Biochemist: An arginine stands out in a loop of our target, a bacterial SUI1 domain-containing protein, beside a site built from strands and a helix.

The target sequence is: MKRSSTGGLVYSTESGRMCPVCRQALAQCQCKSSAPAPAGDGVARVSRETKGRGGKSVTLVRGLALDPVALGVLGKQLRTACGSGGTVKDGVIEVQGDHCDRIIDTLTKSGHRAKRAGG

The starting design, a 92-residue minibinder, is: SRRESRLVDREWAFMSRLQDRMLDEGMVELAQRIVSRLDDAFDDMLERDRFDERAFRRMWDRELGRRGDRWVREMKREFERFLRRLRRIFRQ

Folding the sequences together gives this model.
């Protein structure tokens, strides 16, 4: 029980229902627009595909049981680890380039189960 | 093609920066929606082999254009640079 529990700044607080991920009040939280439970068994499925007509390789990560905010954070970590661009959309993390091995390694070191899918 | 490869590189650089900045601002689901819509416009541009700058600007204006936040103004400068890069590549 502690005293700095009242000395902090962002203590709008005893309203109590702040989204722990986006840090907005739940009424204003876009994370929880009745967003569905994460789809998948929690095992990341990592595959390589080509993106669009440019023919560039992309590494896709699917099947994580994470909400959209957690996927965004993880996606940033993966892009940073690979030194590549990328996005998260439709529940899939995309990282530019062929990085299946590095992404699996990074996911595993971050405490996620991961396996290569599709190739 | 080489041109498409350069265009894809520009898209990914901008989209990841936008998404990362919006994550920092707590706008994760909005970010993922905006990125998805801009990516759709980008894919349409590649399919038609034509740079439709107005489609990109309409997407930006609809989702972010009425916000007065400082980070939005900063990202608008990045967005304008992105559009200039696309335009230049399409002329080559």
């Amino acid at each position: 029980m502690k005293r700095s529990s009242t000395g902090g700044l962002v203590y709008s607080t005893e309203s109590g229902r702040m989204c722990p991920v986006c840090r907005q009040a739940l009424a204003q939280c876009q994370c929880k627009s009745s967003a569905p439970a994460p789809a998948g068994d929690g095992v990341a499925r990592v595959s390589r595909e080509t993106k669009g007509r440019g023919g560039k390789s992309v590494t896709l990560v699917r099947g994580l049981a994470l909400d959209p905010v957690a996927l965004g954070v993880l996606g940033k970590q993966l892009r940073t680890a690979c030194g590549s661009g990328g996005t998260v959309k439709d529940g899939v993390i995309e990282v530019q380039g062929d990085h299946c091995d590095r992404i699996i390694d990074t996911l595993t070191k971050s405490g996620h189960r991961a396996k290569r899918a599709g190739g | 093609s080489r041109r498409e490869s350069r265009l894809v590189d520009r898209e990914w650089a901008f989209m990841s920066r936008l998404q990362d900045r919006m994550l920092d601002e707590g706008m994760v689901e909005l970010a993922q929606r905006i990125v998805s819509r801009l990516d759709d416009a980008f894919d349409d541009m590649l399919e038609r082999d034509r740079f439709d700058e107005r489609a990109f600007r309409r997407m930006w204006d609809r989702e972010l254009g009425r916000r007065g936040d400082r980070w939005v103004r900063e990202m608008k400068r990045e967005f304008e640079r992105f559009l200039r890069r696309l335009r230049r590549i399409f002329r080559q």

How do they meet?

Structural biologist: The binder's first two helices lie against the site. Each mutant is compared with the baseline, the best design so far. All structures and outcomes come from computational prediction, and real binding may differ.

Biochemist: What does M15K do in the first helix?

Structural biologist: The modelled interface improves greatly, making this the baseline. Methionine only grazes the target's Thr87, whereas lysine rests against it, and the binder's Gln32 gains a hydrogen bond to the target's Gly91 backbone. Better seating may outweigh the like charge of nearby target Arg53.

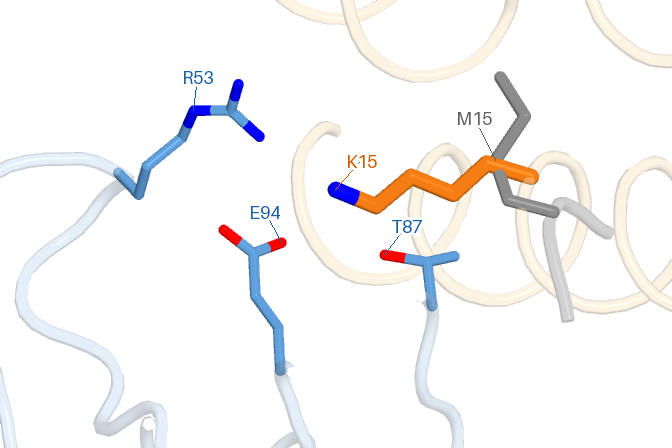
M15K with target Arg53, Thr87 and Glu94; close-ups show old side chains gray, new ones orange and target residues blue. Dashes in these pictures mark polar contacts in a single prediction; the discussion ignores those that don't recur across predictions.

Biochemist: And D20N, in the same helix?

Structural biologist: It is strongly disfavored by the calculation. Aspartate's salt bridge with the target's Arg79 becomes a hydrogen bond. Asparagine also touches target Lys76, but this basic patch appears to need a negative charge.

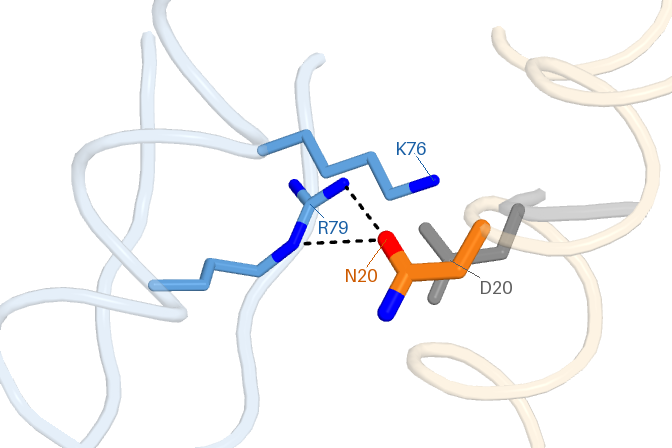
D20N with target Lys76 and Arg79.

Biochemist: What about its neighbor, with Q19L?

Structural biologist: That comes out far behind in the prediction. Glutamine lies against the target's Thr87 and hydrogen-bonds to its Val88 backbone, a bond leucine's side chain cannot make. The mutant has no reliable placement, so its contacts are uncertain.

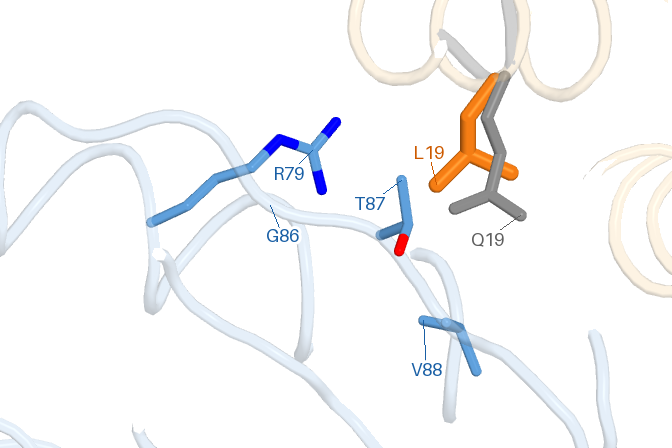
Q19L laid onto the earlier pose, with target Arg79, Gly86, Thr87 and Val88.

Biochemist: How does K15R compare?

Structural biologist: It is predicted to weaken binding sharply. Arginine keeps the contact with target Thr87 and adds a salt bridge to Glu94, but sits near the target's Lys89 as well as Arg53. The extra repulsion may outweigh the bridge.

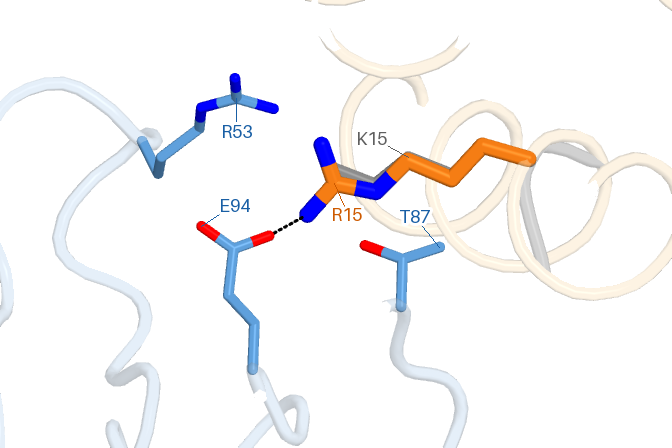
K15R with target Arg53, Thr87 and Glu94, the old binder laid onto the new pose.

Biochemist: Take E29Q with D39E, in the second helix.

Structural biologist: The modelled interface deteriorates. Asp39 bridges the target's Arg53 and Lys89, while the longer glutamate keeps only Lys89. Position 29 loses a faint touch on target Pro68. I suspect the lost bridge, though neither mutation appears alone.

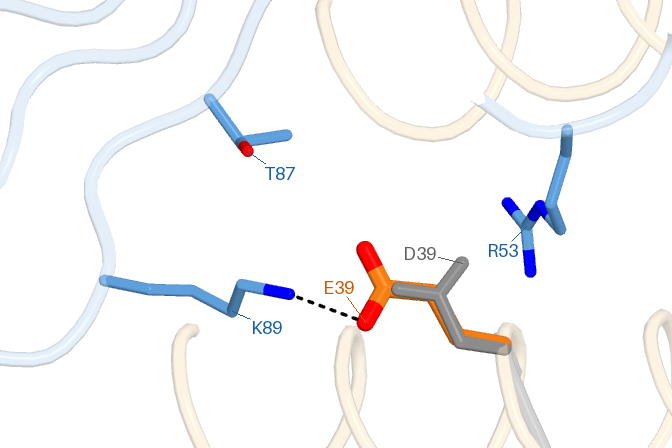
D39E with target Arg53, Thr87 and Lys89, the old binder laid onto the new pose.

Biochemist: Does F56W matter?

Structural biologist: The prediction is essentially unchanged, so the baseline stays. Neither ring, on the binder's third helix, makes lasting contact with the target.

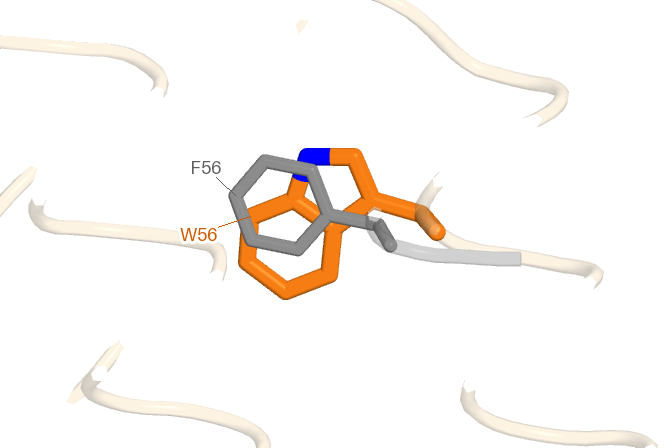
F56W, with no target residue close enough to draw.

Biochemist: What happens with D39Y and D43Q?

Structural biologist: The calculation heavily disfavors the pair. Both second-helix aspartates form salt bridges with the target's Arg53, and Asp39 also with Lys89. Tyrosine merely leans on Lys89, and glutamine bonds to the target's Gly52 backbone. Neutral contacts seem poor replacements for charge pairs here.

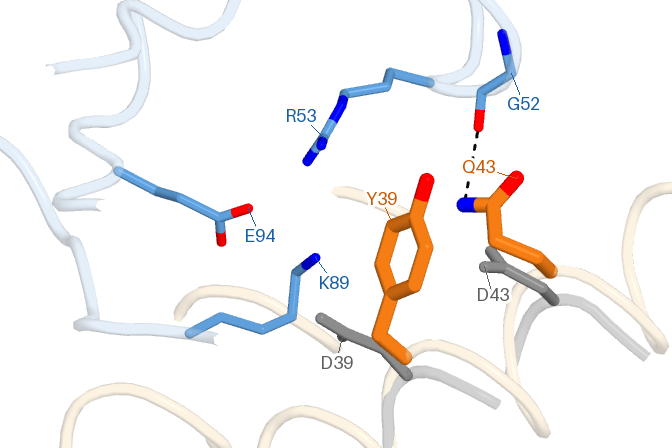
D39Y and D43Q with target Gly52, Arg53, Lys89 and Glu94.

Biochemist: And V8T, in the first helix?

Structural biologist: It comes out about level in the prediction and is not kept. Threonine, shaped much like valine, lies against the same target residues, Arg53 and Lys56.

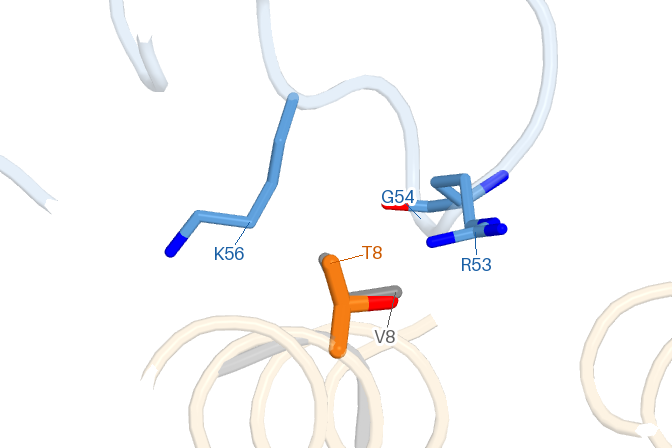
V8T with target Arg53, Gly54 and Lys56, the old binder laid onto the new pose.

Biochemist: What about V28A, in the second?

Structural biologist: It is predicted to strengthen binding and joins the baseline. Alanine retains valine's contacts with Pro68 and Val69 on the target's helix, while the binder's Gln19 and Leu23 gain contacts with target Val88 and Val73. Less bulk may let these neighbors settle closer.

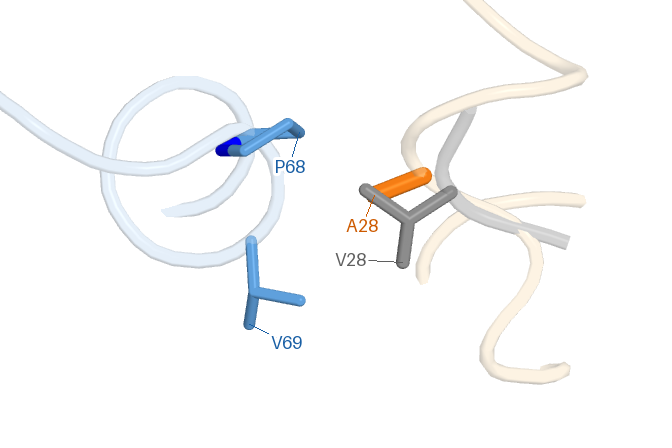
V28A with target Pro68 and Val69.

Biochemist: How do E11R and K15F fare together?

Structural biologist: The modelled interface deteriorates badly. Glu11 lightly touches the target's Arg53; arginine there bridges to target Glu94 but faces the positive Arg53 and Lys89. Phenylalanine largely loses lysine's contact with target Thr87. Either mutation could be responsible.

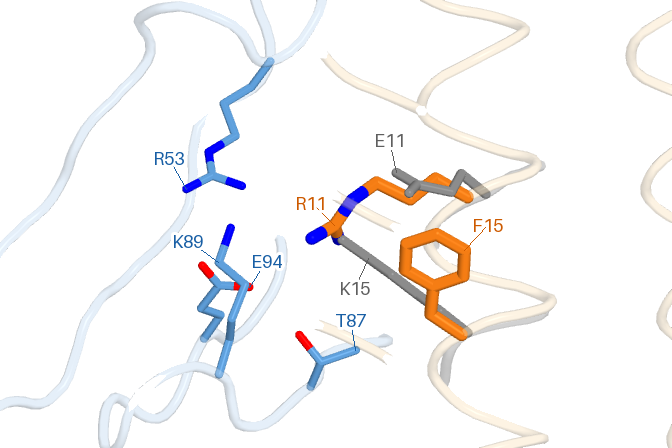
E11R and K15F with target Arg53, Thr87, Lys89 and Glu94.

Biochemist: And Q32N, in the second helix?

Structural biologist: The prediction puts it far behind. Glutamine lies along the target's Val88 and hydrogen-bonds to the backbone of Asp90 and Gly91. Asparagine, one carbon shorter, only skims the surface, apparently unable to reach those partners.

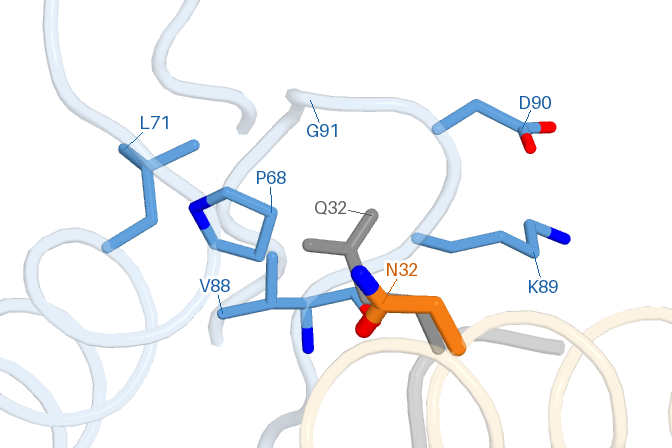
Q32N with target Pro68, Leu71, Val88, Lys89, Asp90 and Gly91.

Biochemist: What of K15H with D24Y?

Structural biologist: The calculation disfavors them. Histidine still meets the target's Thr87, and tyrosine gives up only a marginal contact with target Lys76. The contacts don't really explain the decline.

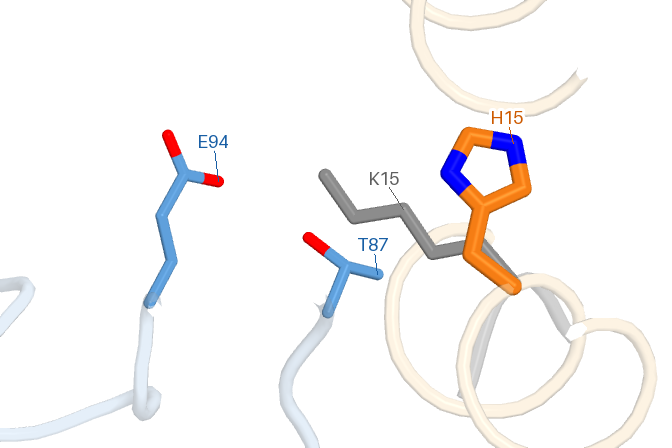
K15H with target Thr87 and Glu94.

Biochemist: How about S16T with E29V?

Structural biologist: This mutant comes out ahead in the prediction, and both mutations enter the baseline. Threonine keeps serine's hydrogen bond to the target's Gly86 backbone and adds contacts with Arg79 and Gly85. Valine, like glutamate, rests on target Pro68, a plausible partner for a nonpolar group. Their contributions cannot be separated.

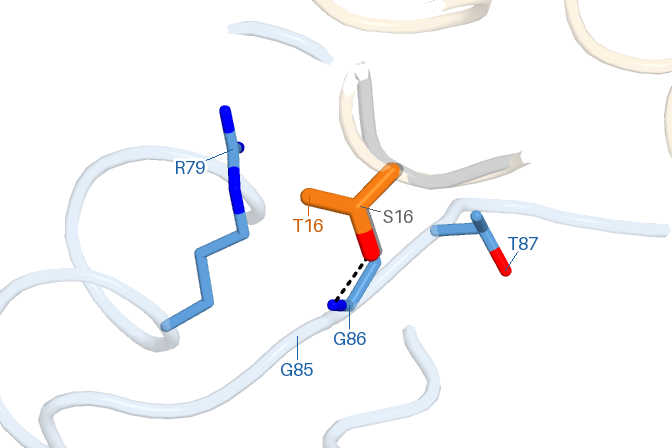
S16T with target Arg79, Gly85, Gly86 and Thr87, the old binder laid onto the new pose.

Biochemist: And L30T with L46K, in the second helix?

Structural biologist: Together they are predicted to weaken binding. Neither residue at 30 steadily touches the target. Leu46 lies against target Arg53, whereas lysine just brushes Gly52, and the binder's Asp43 loses its bridge to Arg53. Repulsion is plausible, though L30T could affect the binder's fold.

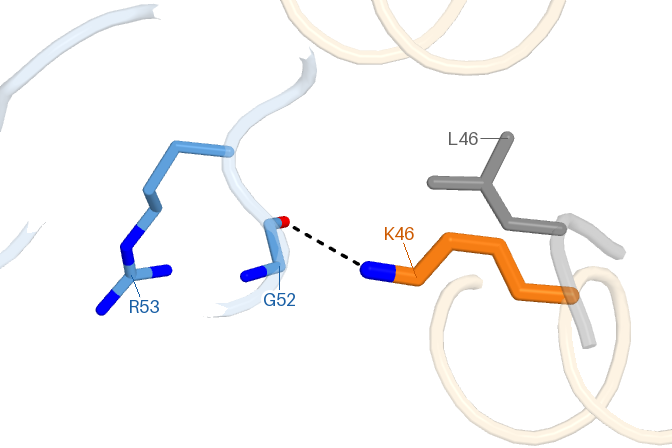
L46K with target Gly52 and Arg53.

Biochemist: What do W12R and A28V do?

Structural biologist: The calculation strongly disfavors them. Trp12 spreads over the target's Val58, Gly85, Gly86, Glu94 and Gln96, the glycines leaving room for a broad ring. Arginine keeps only Gln96 of these, turning to the target's Lys56 and Ser57, and the binder shifts. Val28 still meets target Pro68 and Val69, but reverses an earlier gain, so it may share the blame.

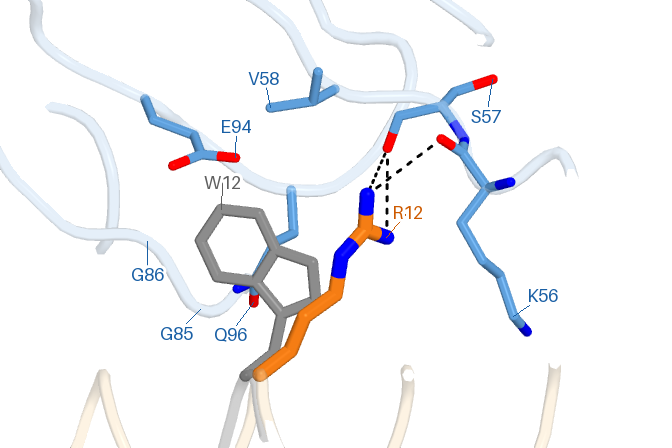
W12R with target Lys56, Ser57, Val58, Gly85, Gly86, Glu94 and Gln96.

Biochemist: And K15T?

Structural biologist: Here the modelled interface deteriorates. Threonine removes the like charge near target Arg53 but scarcely reaches Thr87, and the binder's Trp12 slips off target Gly85 and Gly86. Lysine's particular fit seems worth its charge penalty.

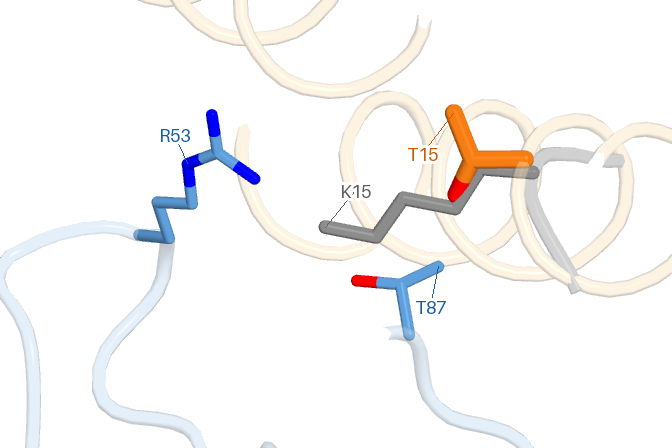
K15T with target Arg53 and Thr87.

Biochemist: What about R67L, in a binder loop?

Structural biologist: Predicted binding hardly moves, and the baseline stands. Leucine removes a like charge near the target's Arg23 without making a stable contact, suggesting that this repulsion matters little.

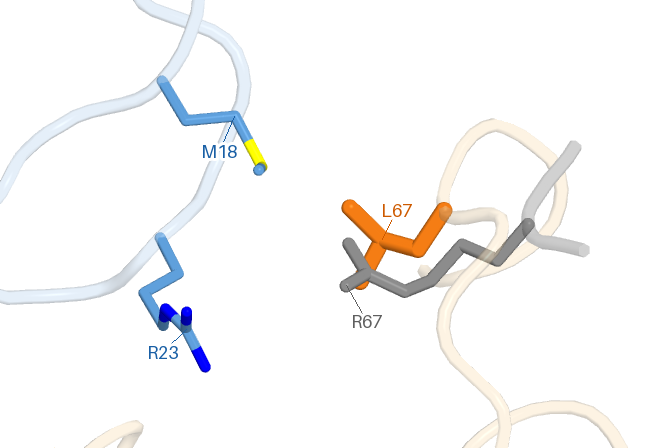
R67L with target Met18 and Arg23.

Biochemist: How does T16N with D39G turn out?

Structural biologist: It falls far behind in the prediction. Asparagine preserves threonine's contacts, including the bond to target Gly86. Glycine loses the bridges to the target's Arg53 and Lys89 and may loosen the helix, making it the likelier cause.

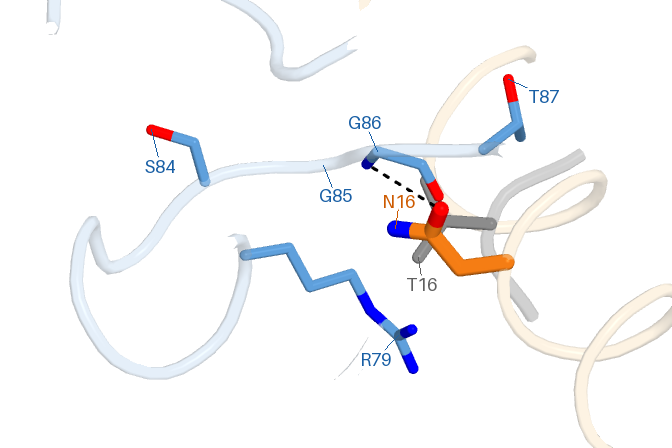
T16N with target Arg79, Ser84, Gly85, Gly86 and Thr87.

Biochemist: And Q32Y?

Structural biologist: Binding is predicted to weaken greatly. Tyrosine trades the backbone bonds at target Asp90 and Gly91 for ones at Pro68 and Gly72, while the binder's Ala28 and Val29 lose hold of the target's helix. The ring may wedge them away.

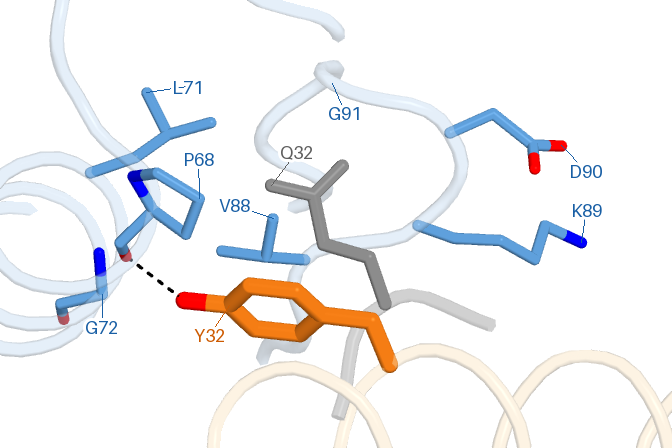
Q32Y with target Pro68, Leu71, Gly72, Val88, Lys89, Asp90 and Gly91.

Biochemist: Which design is best overall?

Structural biologist: The one carrying M15K, S16T, V28A and E29V, which has a confidently modelled interface and is far ahead of the start in the prediction.

Its sequence is: SRRESRLVDREWAFKTRLQDRMLDEGMAVLAQRIVSRLDDAFDDMLERDRFDERAFRRMWDRELGRRGDRWVREMKREFERFLRRLRRIFRQ

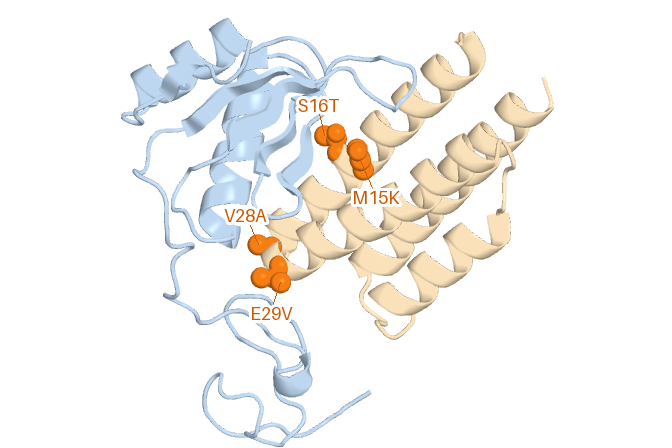
The final complex, target pale blue and binder pale orange, with side chains that differ from the start as orange spheres.

Biochemist: So what does this target want from a binder?

Structural biologist: The predictions favor acidic side chains facing its basic residues: binder Asp20 at target Lys76 and Arg79, Asp39 at Arg53 and Lys89, and Asp43 at Arg53. They favor hydrogen bonds to its backbone, from Gln19 to Val88 and from Gln32 to Asp90 and Gly91, where both chemistry and length seem to count.

Binder Trp12 covers the target's Gly85 and Gly86, and lysine is the preferred residue tried at 15, against target Thr87. Small Ala28 suits target Pro68 and Val69, while Thr16 and Val29 are supported only as a pair.

The calculations argue against neutralizing those aspartates, resizing Gln32, making position 19 nonpolar, or crowding further positive charge around the target's Arg53 and Lys89.